The starting design was a 63-residue minibinder, modelled with its second helix lying against the target, a phage protein.

Target sequence: MDDINTVAVDLHEKRYSDFDLLRIAKAVNQDYDGLVTAYLVNAHIHSCSAVGVVFGHICPGPYQRFADGRLIRTSDIQSVTKEGRFWVINTVNSKYVIATFRRDVGRHSLREFMRIAGDRYLPTPDRLQ

Starting binder sequence: MITVETFKEELKAIDNLPNLPPGKREILYRIVLLLYEDALKGNKEFRKIRKEYLKKIEELKKQ

Folding the sequences together gives this model.
Amino acid sequence: MDDINTVAVDLHEKRYSDFDLLRIAKAVNQDYDGLVTAYLVNAHIHSCSAVGVVFGHICPGPYQRFADGRLIRTSDIQSVTKEGRFWVINTVNSKYVIATFRRDVGRHSLREFMRIAGDRYLPTPDRLQ
Amino acid sequence: MITVETFKEELKAIDNLPNLPPGKREILYRIVLLLYEDALKGNKEFRKIRKEYLKKIEELKKQ
């Protein structure tokens, strides 16, 4: 299932829609708490990692591992935060800003992850008590 | 709506942004180049300007 890449690759680098690019631009124009490692588009959460197409990675690494347009899977998520208008995935060594979510499953997968890890961080729900 | 003139205006706006954090200016240039590629790739002036800004991006990376 993973990386079932049966589709013919468009060699003209059409890995980002105009919507994705405009969202990345808005994400870049916002400040964050810490250094942004990269922006993710078409993202979703899978097995405690974020999966998405990378843009603007500050350390592309050898063999263009994190070059723009690469599909990547992050290491394990340490926290998920909302910074300004964007959801941010923090791992041990990296910060990823989700510019856009994968259609249909992206936002749902993040909500599920947060229900398990983030939304249940307080034993007393709602600080109304 | 997508024209060489709007392309140039967006690049100029990025040129004029003050005090950007490291790496942010070249990211913004790359976004504009990608946004305009499909509509303007056949345009000679676009290709010339794109080449100029790709060199500018590379120079920024050396800082």

All structures were predicted, and each binding outcome was computed from the modelled interface rather than measured.

Along that helix, binder Ile27, Leu28, Ile31, Leu34 and Leu35 covered a largely hydrophobic patch that included target Leu21, Leu22, Ile24, Ala25, Val28 and Phe55. Around it, binder Lys24 hydrogen-bonded to the backbone of target Val28, while binder Arg30 and Asp38 formed salt bridges with target Asp68 and Lys14, respectively. Each mutant was made from and compared with the template, the best design up to that point.

The first mutant changed binder leucine 35, which rested against target Asp18, Leu21 and Leu22, to histidine. This was predicted to be damaging. The binder could not be placed reliably, so the new contacts were unknown, but a polar ring may be a poor partner for the target's leucines.

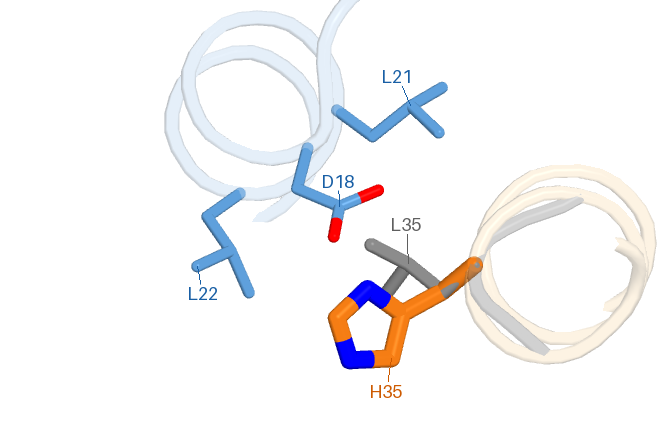
Leucine 35 (gray) to histidine (orange), overlaid on the template's pose, with target Asp18, Leu21 and Leu22 (blue). Here and below, any dashes link polar atoms that lie close in one sampled model; the text counts only contacts that most of the models share.

Binder leucine 34, in contact with target Leu21, was mutated to asparagine. The change was predicted to be damaging. No dependable model of the complex emerged, though a shorter, polar side chain would probably cover Leu21 less well.

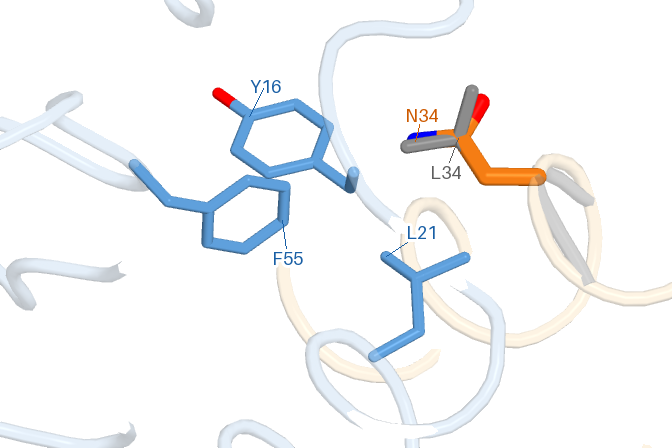
Leucine 34 to asparagine, overlaid on the template's pose, with target Tyr16, Leu21 and Phe55.

Binder glycine 23, which had no consistent contact with the target, was changed to histidine. This mutation was predicted to be strongly advantageous, and the mutant became the template. His23 lay against Gly56 and Ile58 in a target loop and hydrogen-bonded to the Gly56 backbone. In addition, binder Lys24 gained a hydrogen bond to the backbone of target Gln30, binder Ile27 reached target Tyr39, and binder Leu28 met target Ala25. The ring probably anchored this end of the helix and helped seat its neighbours.

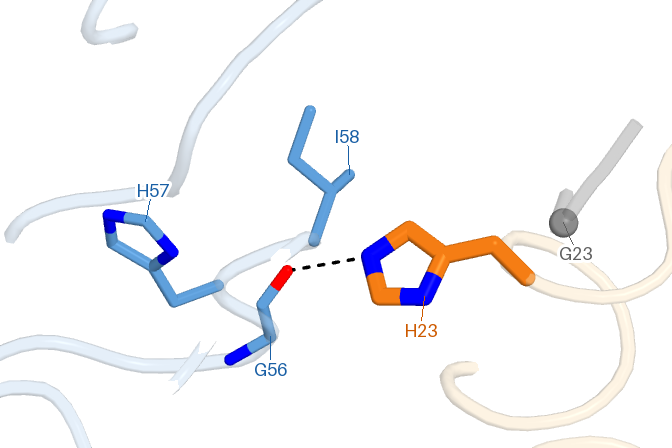
Glycine 23 to histidine, with target Gly56, His57 and Ile58.

Binder isoleucine 31, nestled among target Leu21, Ile24, Ala25 and Phe55, was mutated to leucine. The substitution was predicted to be severely damaging. Leu31 touched the same residues, yet binder His23 lost its hold on the target loop. Leucine branches farther from the backbone than isoleucine, and this difference in shape may have altered how the helix sat.

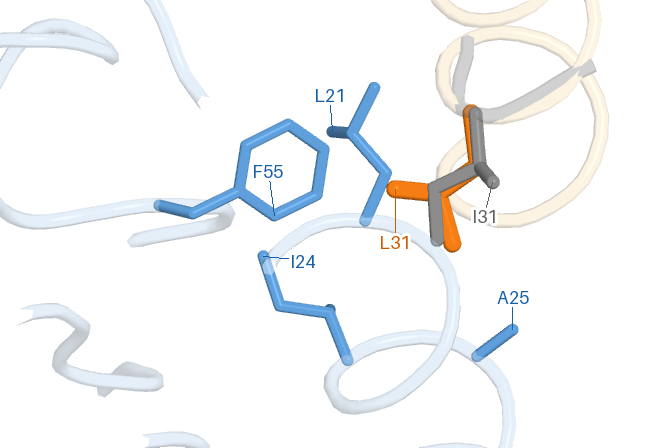
Isoleucine 31 to leucine, with target Leu21, Ile24, Ala25 and Phe55.

The next mutant converted binder leucine 34, now touching target Phe55 as well as Leu21, to glutamine. It was predicted to be damaging. Gln34 kept only Leu21, and binder His23 disengaged from the target loop. An amide probably suited this nonpolar surface less well than leucine.

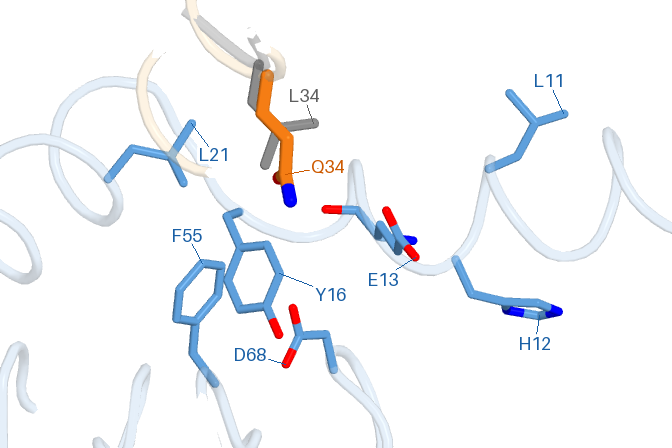
Leucine 34 to glutamine, with target residues including Tyr16, Leu21 and Phe55.

Binder leucine 35, which lay against target Asp18, Leu21 and Leu22, was changed to alanine. The effect was predicted to be highly damaging. The binding arrangement was too uncertain to interpret, but a methyl group presumably could not fill the space that leucine had occupied.

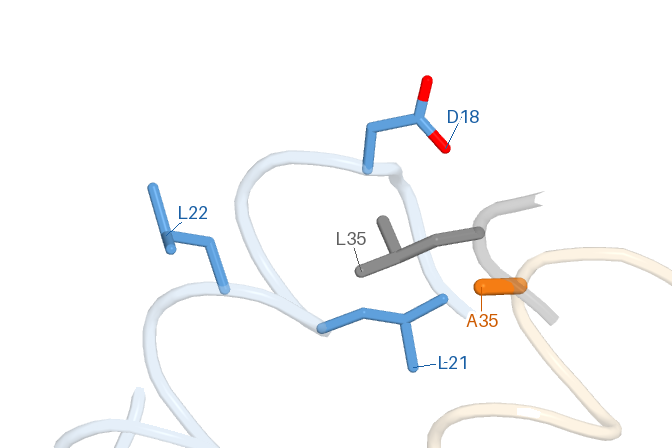
Leucine 35 to alanine, with target Asp18, Leu21 and Leu22.

Binder arginine 30, the salt-bridge partner of target Asp68, was mutated to proline. This was predicted to be severely damaging. Pro30 only grazed target Phe55, and both the salt bridge and the loop contacts of binder His23 disappeared. Besides removing the charge, proline probably distorted the helix, as it cannot donate a backbone hydrogen bond.

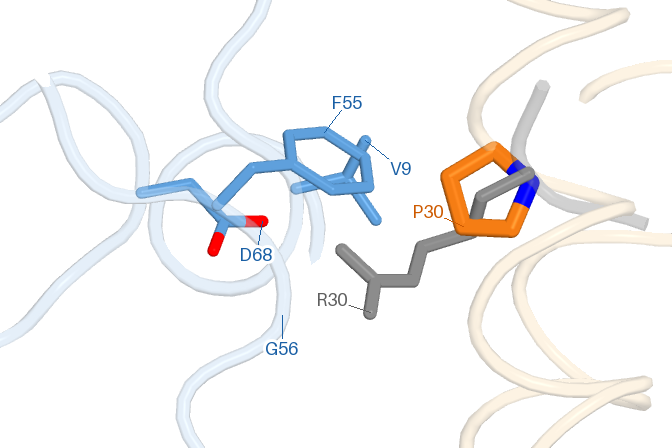
Arginine 30 to proline, with target Val9, Phe55, Gly56 and Asp68.

Another mutant changed binder leucine 34, which contacted target Leu21 and Phe55, to serine. The mutation was predicted to be damaging. Ser34 retained Leu21 but lost Phe55. Together with the asparagine and glutamine results, this suggested a need for hydrophobic bulk here.

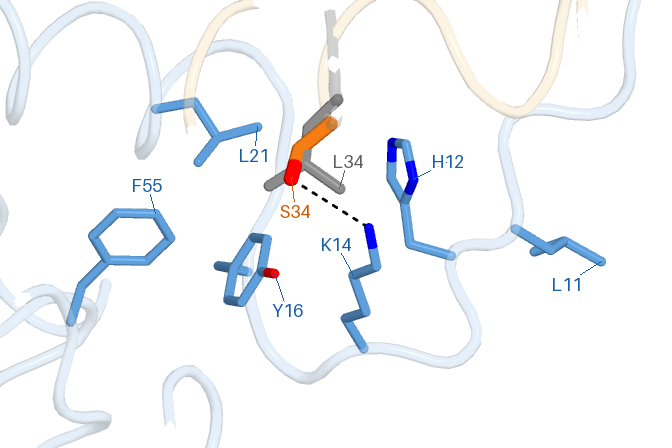
Leucine 34 to serine, with target residues including Tyr16, Leu21 and Phe55.

Binder histidine 23, which hydrogen-bonded to target Gly56 and leaned on it and Ile58, was changed to glutamine. This exchange was predicted to be damaging. Gln23 merely brushed the target's Leu35, Val36, Gly56 and Ile58, without the hydrogen bond. A flexible amide apparently could not reproduce the fit of the flat ring.

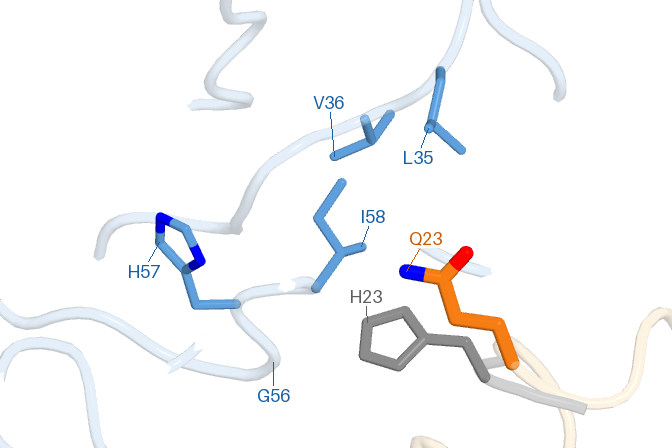
Histidine 23 to glutamine, with target Leu35, Val36, Gly56, His57 and Ile58.

Binder arginine 30, paired with target Asp68, was next mutated to lysine. The change was predicted to be advantageous and was carried into the template. Lys30 preserved the salt bridge and also rested on target Phe55, a contact arginine had made in the starting design but not in the His23 template. The slimmer side chain may have served both partners more easily.

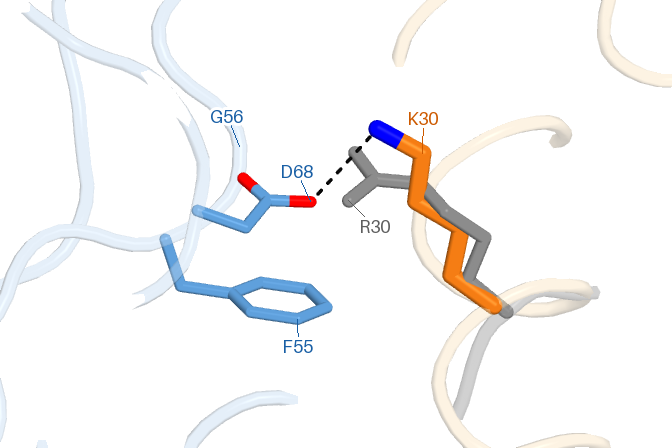
Arginine 30 to lysine, with target Phe55, Gly56 and Asp68.

Binder lysine 30, engaging target Phe55 and Asp68, was in turn changed to histidine. That was predicted to be damaging. His30 made only marginal contact with either residue, probably because it was shorter and, being mostly uncharged at neutral pH, ill suited to a salt bridge.

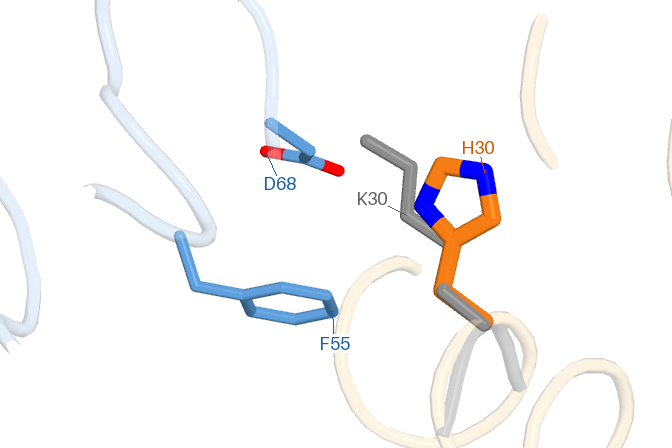
Lysine 30 to histidine, with target Phe55 and Asp68.

Binder leucine 28, which covered target Ala25 and Val28, was mutated to asparagine. The substitution was predicted to be strongly damaging. Asn28 only skimmed target Val28 and Asn29, suggesting that this face of the target helix needed a larger, nonpolar partner.

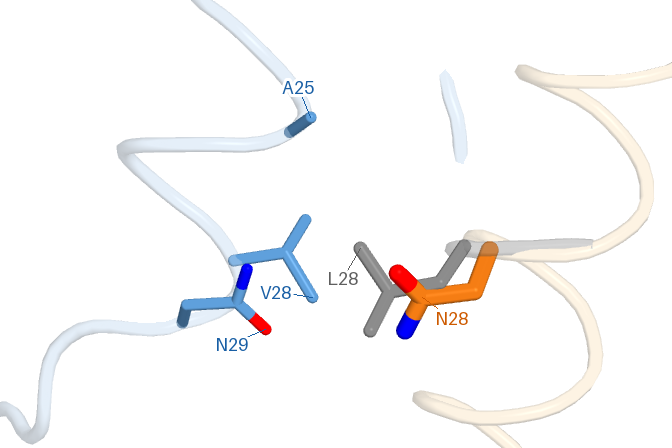
Leucine 28 to asparagine, with target Ala25, Val28 and Asn29.

Binder isoleucine 27, spanning target Val28, Tyr39, Phe55 and Gly56, was changed to alanine. This was predicted to be damaging. Ala27 kept just Val28 and Phe55, binder His23 lost target Gly56, and binder Leu34 traded target Phe55 for Tyr16. The bulk of isoleucine probably both filled the site and positioned its neighbours.

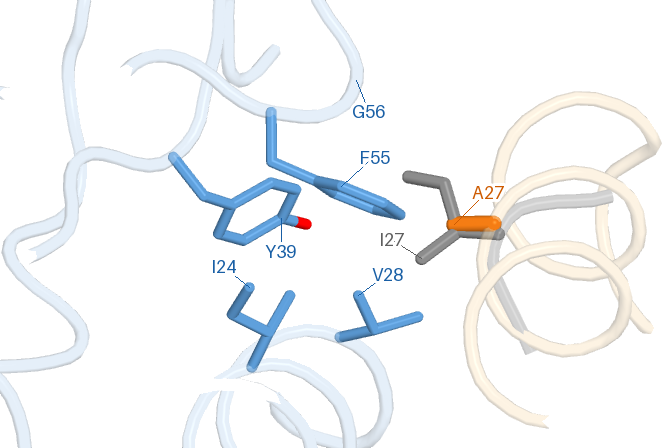
Isoleucine 27 to alanine, with target Ile24, Val28, Tyr39, Phe55 and Gly56.

Binder leucine 35, which in this template touched target Asp18 and Leu21, was converted to glutamine. The mutation was predicted to be highly damaging. Gln35 contacted only Leu21, and binder Leu28 parted from target Ala25. As with histidine and alanine, the likely cause was poorer hydrophobic packing.

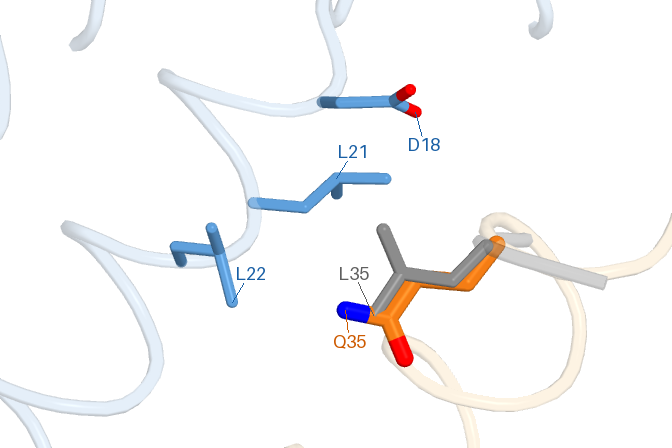
Leucine 35 to glutamine, with target Asp18, Leu21 and Leu22.

Binder isoleucine 2, a loop residue without a persistent target contact, was mutated to lysine. Predicted to be advantageous, this mutation joined the template. Lys2 formed a salt bridge with target Asp18, probably adding an attraction at the rim while leaving the hydrophobic centre intact.

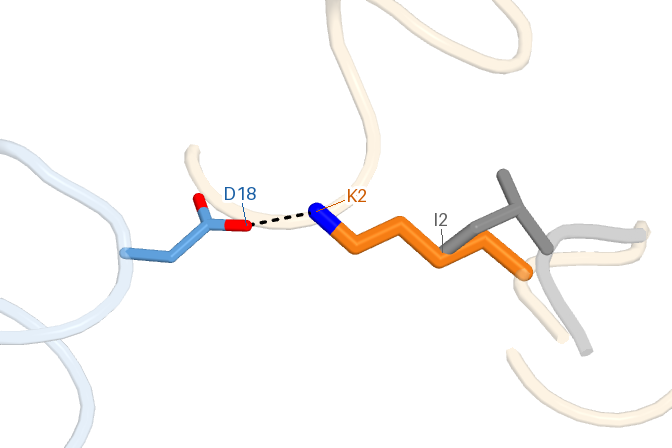
Isoleucine 2 to lysine, with target Asp18.

Binder lysine 24, which lay across target Val28 and hydrogen-bonded to the backbone of Val28 and Gln30, was changed to threonine. The effect was predicted to be severely damaging. Thr24 scarcely reached Val28, the hydrogen bonds were gone, the binder shifted, and its Leu28 lost target Ala25. Threonine was presumably too short to tether the end of the target helix.

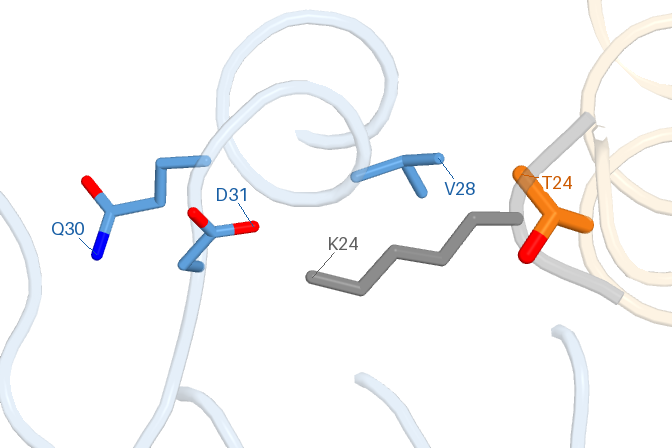
Lysine 24 to threonine, with target Val28, Gln30 and Asp31.

The best design combined glycine 23 to histidine, arginine 30 to lysine and isoleucine 2 to lysine. Together these mutations were predicted to be strongly advantageous relative to the start, and the interface was modelled with confidence.

Final binder sequence: MKTVETFKEELKAIDNLPNLPPHKREILYKIVLLLYEDALKGNKEFRKIRKEYLKKIEELKKQ

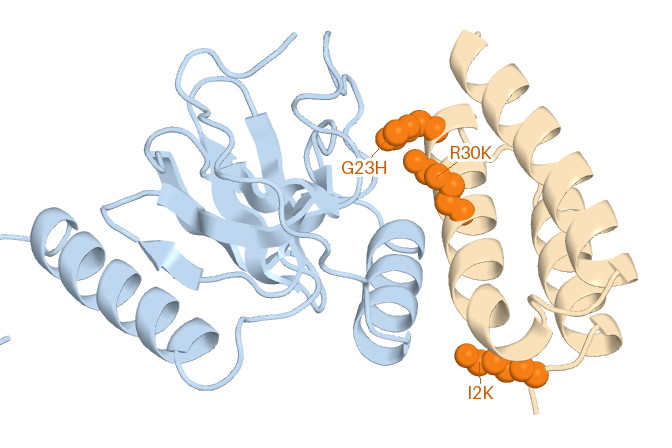
The final complex, with the target pale blue, the binder pale orange and the side chains that differ from the start as orange spheres.

Overall, the predictions favored a binder helix presenting Ile27, Leu28, Ile31, Leu34 and Leu35 to the hydrophobic surface around target Leu21, Val28 and Phe55. At the edges, they favored binder His23 and Lys24 for hydrogen bonds to the target backbone, and lysines at binder positions 30 and 2 for salt bridges with target Asp68 and Asp18. They argued against small or polar side chains on the hydrophobic face, proline within the helix, and replacements that sacrificed the hydrogen bonds or the charge at position 30. At position 31, even leucine was disfavored, suggesting that shape mattered as well as hydrophobicity.